Mutating a nanobody against an archaeal DUF2283 protein

The target was a DUF2283 domain-containing protein from Archaea.

Target sequence: MEKKIILVHNKEMETLDIWFDDPQEEYVCEEVGEEIILKKSKEGKVIGIEVLYFTGKDIPLEFKAIAKSKV

Starting nanobody, numbered sequentially along the chain: QVQLQESGGGLVQAGGSLRLSCAASGHTDSIRYMGWFRQAPGKEREFVGAIHWSRDKASYADSVKDRFTISRDNAKNTVYLEMNNLKPEDTAVYYCAALPYGLTTLSDPSEYNYWGQGTQVTVSS

In silico complex, binder last:
Amino acid sequence: MEKKIILVHNKEMETLDIWFDDPQEEYVCEEVGEEIILKKSKEGKVIGIEVLYFTGKDIPLEFKAIAKSKV
Amino acid sequence: QVQLQESGGGLVQAGGSLRLSCAASGHTDSIRYMGWFRQAPGKEREFVGAIHWSRDKASYADSVKDRFTISRDNAKNTVYLEMNNLKPEDTAVYYCAALPYGLTTLSDPSEYNYWGQGTQVTVSS
Repeated sequence: MEKKIILVHNKEMETLDIWFDDPQEEYVCEEVGEEIILKKSKEGKVIGIEVLYFTGKDIPLEFKAIAKSKV
Repeated sequence: QVQLQESGGGLVQAGGSLRLSCAASGHTDSIRYMGWFRQAPGKEREFVGAIHWSRDKASYADSVKDRFTISRDNAKNTVYLEMNNLKPEDTAVYYCAALPYGLTTLSDPSEYNYWGQGTQVTVSS
């Protein structure tokens, strides 16, 4: 039910896939330059990206969420 | 939709070589990976290897590593399986399959949406 950000590091293929929406909604991809693939729904919405040549096999992942502060 | 057609199978002596082709047509811009699988009679489909659709990066099952090579020809929307030093246990129907997104492992046949009809490879001793 809740949307989540999904990260998939395929170390053997050297890719990092990131989805901002349901991966099953992916309909088509579009290569941008030589390093990025846009993942698009049938309606043309960008629902993710794939980063090519991602060779950071031992590089730790860090996720930071910076929220607006109510101070 | 994507259509896949394998070719190049046949009978070969042990130690020999064959090159299989898989031609893709239709909505090929939806393809992320192409996989090769094989199925011997009475066995489940076995992962052979897979290649990234957009670059020359492939992975292989351990049983065929160093003997089989997967390559692609983007101008022809075709991938190849070059099989060397063939053994009788390589006898099977070989299938190509297309994976529209890389969410899970490439070795799971249930993740592939489009399949070819298969081509028979028979390796005699």

All structures and binding outcomes here are computer predictions, not measurements.

The first trial changed D to L at position 29, in CDR1, and predicted affinity was essentially unaltered. The starting design, our first reference, had no reliable pose on the target. In the variant, L29 made a backbone-to-backbone hydrogen bond with target C29, which does not require leucine. The mutation was not kept.

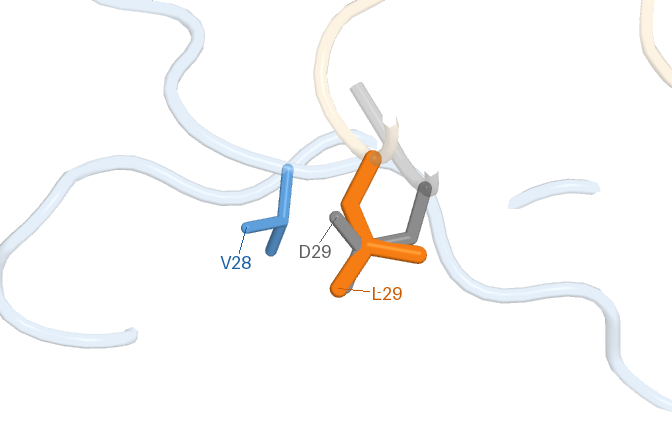
D to L at position 29 beside target V28, with the old side chain gray, the new one orange and target residues blue. Each close-up shows one of several predicted models, with close polar atoms joined by dashes; only those that persist from model to model count as bonds in the text.

Trial 2 combined H to Y at position 27, in CDR1, with L to I at position 106, in CDR3. Predicted binding declined. One mutation enlarged a ring and the other moved a branch nearer the backbone, but neither design docked convincingly, so no contact explained the loss.

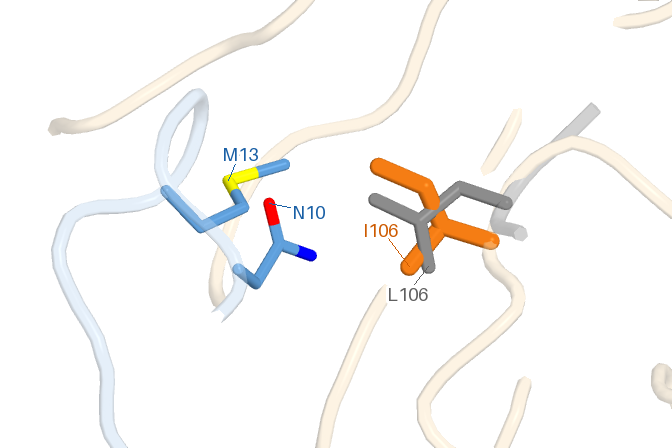
L to I at position 106, with target N10 and M13.

With S to F at position 54 and R to G at position 55, both in CDR2, modelled engagement with the target held about steady. The loop gained an aromatic ring and lost a positive charge without settling into a trustworthy pose, and the reference stayed.

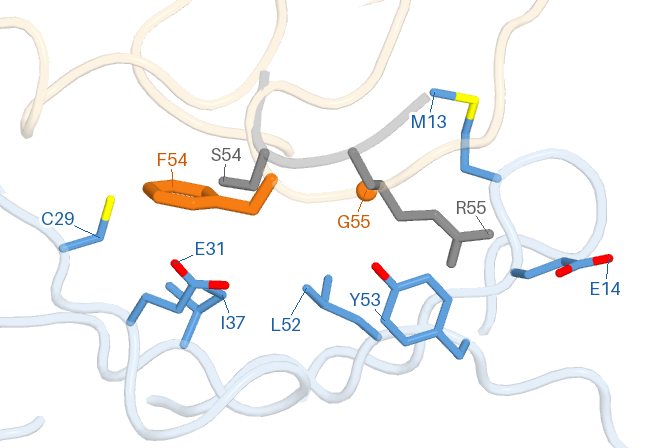
S to F at position 54 and R to G at position 55, near target E31, I37, L52 and Y53.

Trial 4 made R to K at position 32, in CDR1, and T to Y at position 104, in CDR3. Modeling suggested that the binder roughly retained its affinity. Lysine preserved the positive charge and tyrosine added bulk, but the placement remained uncertain and neither was adopted.

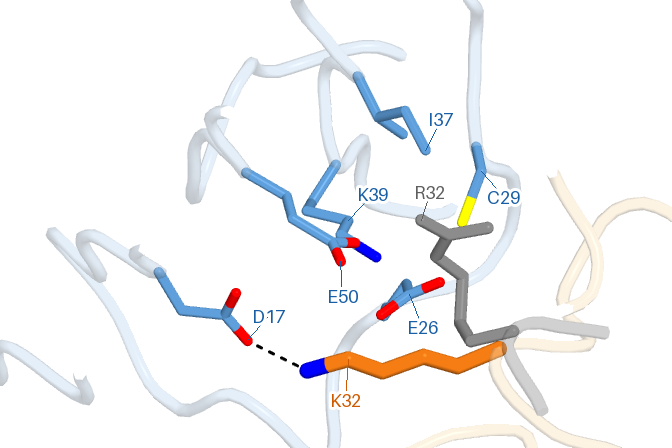
R to K at position 32, with target D17, K39 and E50.

After Y to N at position 33, in CDR1, and K to N at position 57, in CDR2, predicted binding deteriorated. Small amides replaced an aromatic ring and a long, charged side chain. With no dependable pose, the cost could not be traced to either.

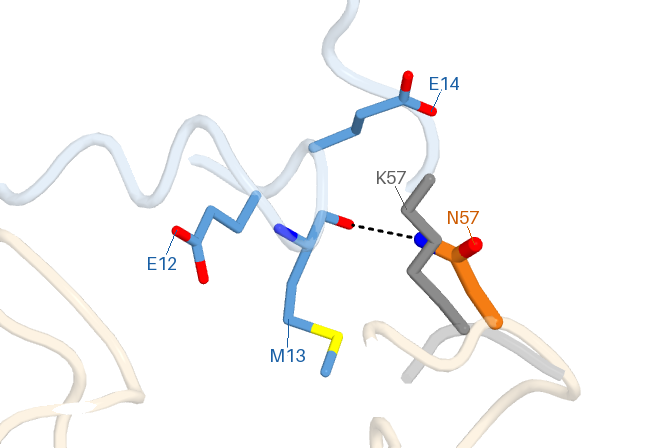
K to N at position 57, with target E12, M13 and E14.

The next variant, K to Q at position 57 with S to H at position 59, was expected to bind less tightly than the reference. Again there were no reliable contacts to read. Both trials that removed the binder's K57 had lost ground, hinting that its charge suited this acidic target, though each included a second mutation.

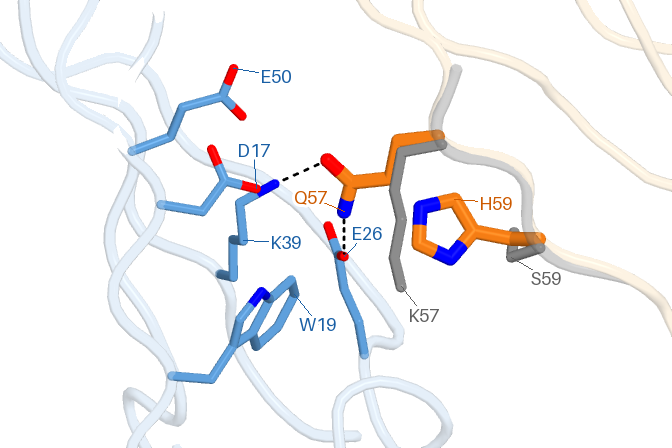
K to Q at position 57 and S to H at position 59, with the old binder laid onto the new pose near target D17, W19 and E26.

Trial 7 paired R to Q at position 32 with H to Y at position 52, in CDR2, and predicted affinity was compromised. The pair removed a charge and enlarged a ring. The pose was still unresolved, leaving the loss unexplained and the starting design as the reference.

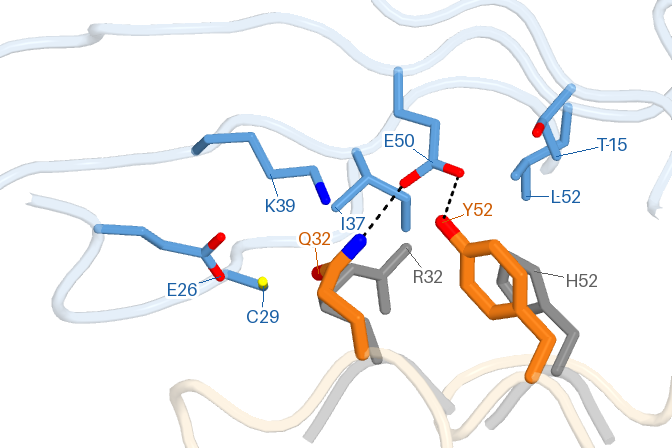
R to Q at position 32 and H to Y at position 52, near target T15, K39, E50 and L52.

Trial 8 made two changes in CDR3, P to R at position 100 and T to G at position 104. The outcome was a large improvement in predicted binding, and the binder now had a credible pose. Its R100 formed a salt bridge with target E26 and hydrogen-bonded to that residue's backbone, neither of which a proline side chain can do. G104 made no persistent contact, although losing a proline and gaining a glycine may have let the loop reshape. The credit could not be divided, and both mutations entered the new reference.

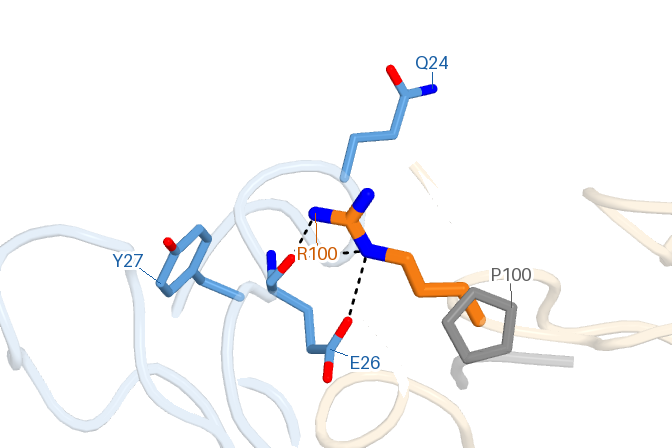
P to R at position 100, with target Q24, E26 and Y27.

With S to I at position 30, in CDR1, and H to F at position 52, modelled engagement fell sharply and the defined pose was lost. The binder's S30 had only grazed target E26, Y27 and C29, whereas its H52 had rested against target E50 and hydrogen-bonded to it. Phenylalanine cannot make that bond, a plausible cause, though the bulkier isoleucine may also have interfered. Both were discarded.

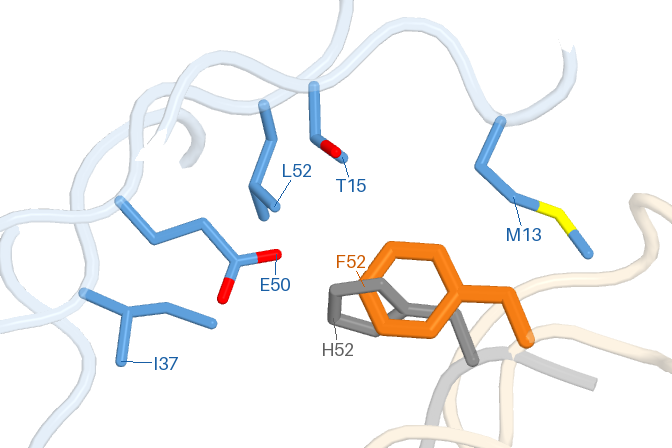
H to F at position 52, with target T15, I37, E50 and L52.

Trial 10 made R to Q at position 32 alone, and modeling suggested that the binder gained affinity. The arginine had formed a salt bridge with target D17 but also lay close to the positive charge of target K39. Glutamine hydrogen-bonded to target D17 and E50 and lay against E50, so a neutral amide probably satisfied the acids while avoiding the repulsion.

Elsewhere, the binder's R100 gained a hydrogen bond to the target's Q24 backbone and its Y101 met target W19. Its S54 lost packing with target E31, and its L103 with target I6 and W19. This variant became the reference. The same mutation had been part of the losing pair in trial 7, but with a tyrosine at binder position 52 and the original CDR3.

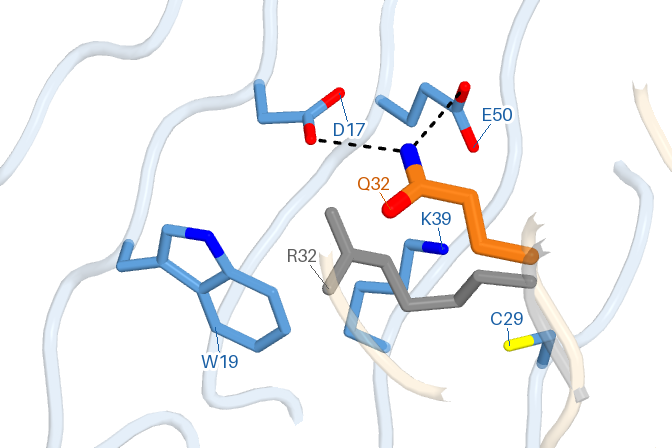
R to Q at position 32, with target D17, K39 and E50.

After R to F at position 55 and R to S at position 100, predicted binding worsened. The binder's F55 kept the arginine's contacts with target L52 and Y53 and added T15, and its S59 gained a hydrogen bond to target E12. S100, however, only brushed target E26, giving up the salt bridge and the hydrogen bonds to the Q24 and E26 backbone. That seemed the likelier cause, and both arginines were retained.

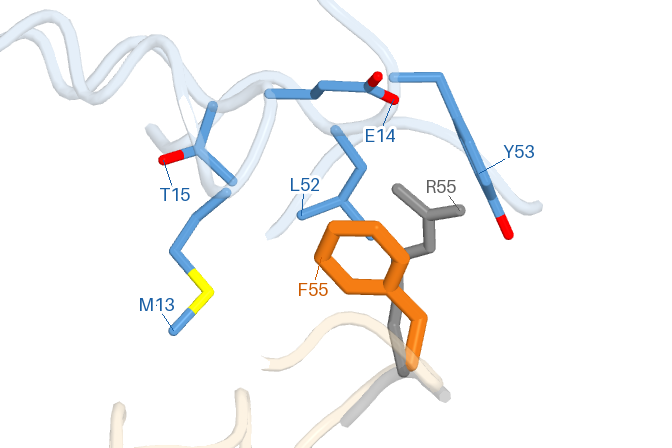
R to F at position 55, with target T15, L52 and Y53.

The variant with L to F at position 103 and L to G at position 106, both in CDR3, was expected to bind less tightly than the reference. The binder's L103 had touched target P23, while F103 lay against target I6 and V8 instead. Glycine gave up L106's contact with target M13. The binder's Y33 gained a hydrogen bond to target N10, but its S59 lost packing with target E12. Uncovering the methionine may have been costly, though the mutations were not separated.

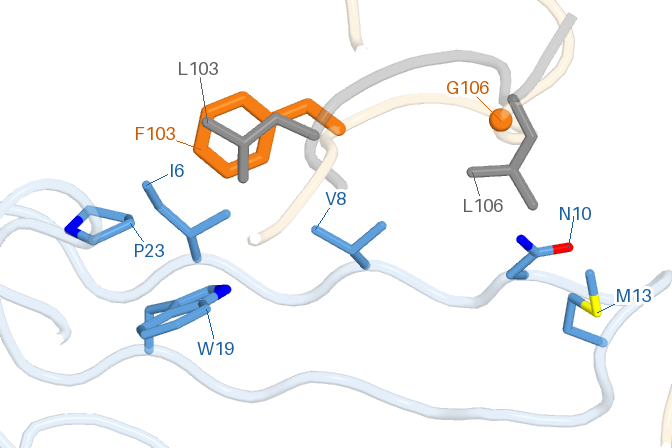
L to F at position 103 and L to G at position 106, near target I6, V8, M13 and P23.

Trial 13 returned to D to L at position 29, now in a docked binder, and predicted affinity was about the same. Leucine lost the aspartate's contact with target V28 but kept the main-chain hydrogen bond to target C29. That bond, at a target strand, apparently mattered more than the side chain. The reference stood.

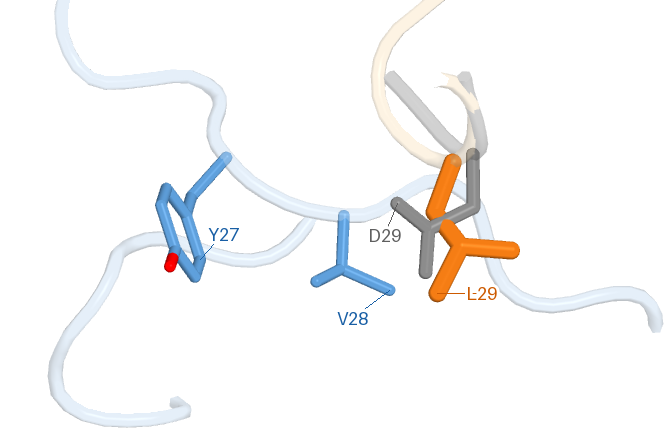
D to L at position 29, with target Y27 and V28.

Trial 14 combined Y to R at position 101 with L to F at position 103. Predicted binding declined. The binder's R101 kept the tyrosine's contacts with target W19, P23 and Q24, and added hydrogen bonds to Q24 and the P23 backbone and a salt bridge with E26. F103 reached target V8 and W19 as well as P23. The only listed loss was the bond from binder R100 to the target's Q24 backbone, so the contacts explained the decline poorly. Perhaps the two arginines competed for one site, or the phenylalanine, now in two losing variants, fitted badly.

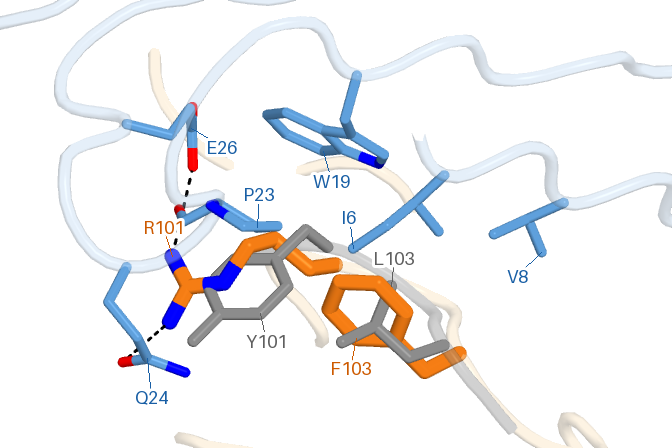
Y to R at position 101 and L to F at position 103, near target W19, P23, Q24 and E26.

With M to V at position 34, in CDR1, and G to L at position 102, in CDR3, modelled engagement strengthened. Neither side chain at 34 made steady contact with the target. L102 lightly touched target V8 and D17, as the glycine had, and also N10. The binder gained hydrogen bonds from R55 to the target's M13 backbone and from S59 to target E12, and R100 nestled against target E26. It lost Y33's hydrogen bond to target T15 and K57's salt bridge with target E14. The benefit may have been indirect, perhaps from a less flexible CDR3. Both mutations were carried forward.

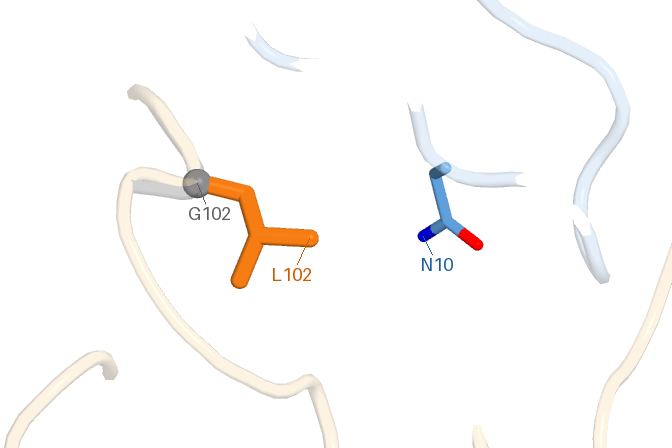
G to L at position 102, with target N10.

For D to A at position 29, modeling suggested that the binder kept about the same affinity. The backbone hydrogen bond to target C29 survived with alanine, as it had with leucine, supporting a main-chain role for this position. The aspartate stayed.

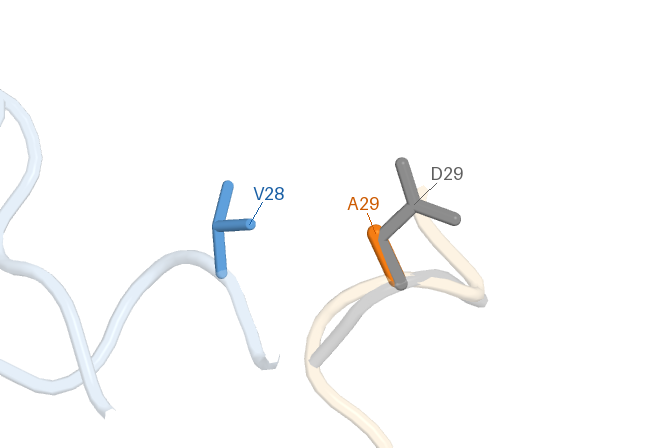
D to A at position 29, with target V28.

After Y to I at position 101 and L to V at position 102, predicted binding weakened. The binder's I101 still met target W19, P23 and Q24 and also reached E26, while its R100 lost packing against E26. V102 no longer reached target N10. A flat ring may suit the target's tryptophan and proline better than a branched side chain, but the shorter residue at 102 could equally have been responsible. Neither was kept.

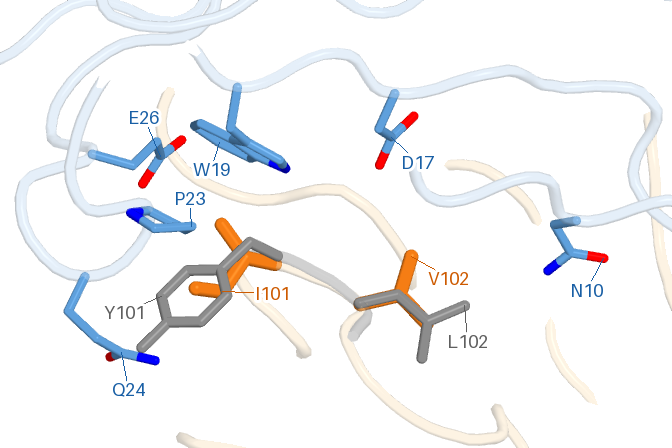
Y to I at position 101 and L to V at position 102, near target N10, W19, P23 and E26.

The variant with T to L at position 28 and V back to M at position 34 was expected to bind about as tightly as the reference. Neither CDR1 position held a lasting contact before or after, though binder R100 lost its packing against target E26. Tolerating the methionine pointed to L102 as the more useful mutation in trial 15, with the caveat that position 28 changed too. The reference was unchanged.

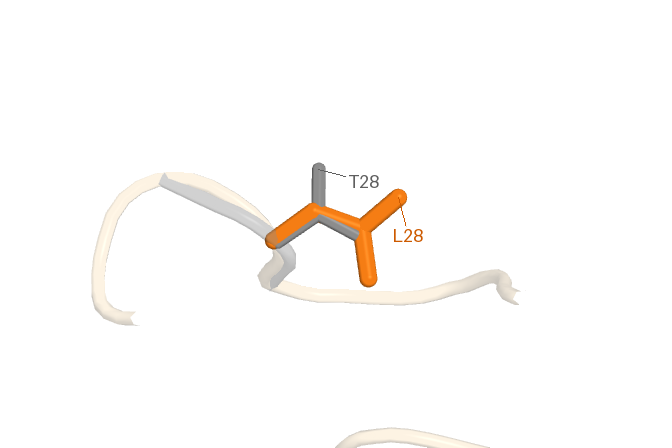
T to L at position 28, with no target residue close enough to draw.

Trial 19 made S to Q at position 54 and S to R at position 59, and predicted affinity was little altered. The binder's Q54 traded the serine's hydrogen bond with target E31 for one to the target's C29 backbone, and lay against E31 and I37. R59 replaced a hydrogen bond to target E12 with a salt bridge and packing. The longer side chains may simply have exchanged comparable interactions, and the serines stayed.

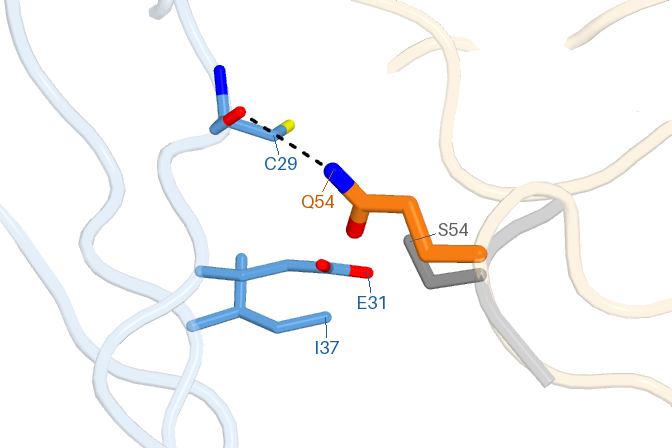
S to Q at position 54, with target C29, E31 and I37.

The best design was therefore the reference from trial 15, carrying R to Q at position 32, M to V at position 34, P to R at position 100, G to L at position 102 and T to G at position 104. It was predicted to bind far better than the start, with a confidently modelled interface.

Final sequence: QVQLQESGGGLVQAGGSLRLSCAASGHTDSIQYVGWFRQAPGKEREFVGAIHWSRDKASYADSVKDRFTISRDNAKNTVYLEMNNLKPEDTAVYYCAALRYLLGTLSDPSEYNYWGQGTQVTVSS

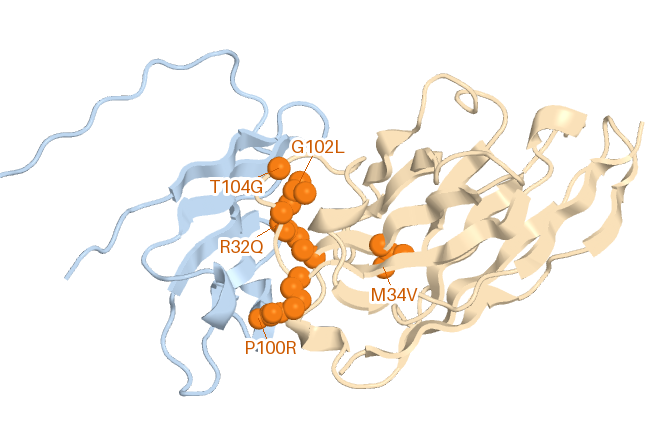
The whole final complex, with the target pale blue, the binder pale orange and the side chains that differ from the start as orange spheres.

For this target, the predictions favored polar partners well placed against its acidic residues. On the binder, that meant arginine at 100 for target E26 and the nearby backbone, neutral glutamine at 32 for target D17 and E50, and histidine at 52 to hydrogen-bond with E50. Only the glutamine's benefit was shown in isolation. Serines at binder positions 54 and 59 sufficed for target E31 and E12.

Around these, the predictions favored the binder's Y101 against target W19, P23 and Q24, with leucine at 102 and glycine at 104 in the same loop. Target M13 was covered by binder Y33, K57 and L106, while binder R55 bonded to its backbone and lay against target L52 and Y53. Binder H27 engaged target Y27, and binder position 29 bonded to target C29 through its backbone, with aspartate, leucine or alanine alike.

The predictions argued against a positive charge at binder position 32, close to target K39. More tentatively, since these came in pairs, they disfavored a larger aromatic at 52, serine at 100, arginine or isoleucine at 101, phenylalanine at 103 and glycine at 106. Extra contacts or salt bridges did not by themselves mean tighter predicted binding.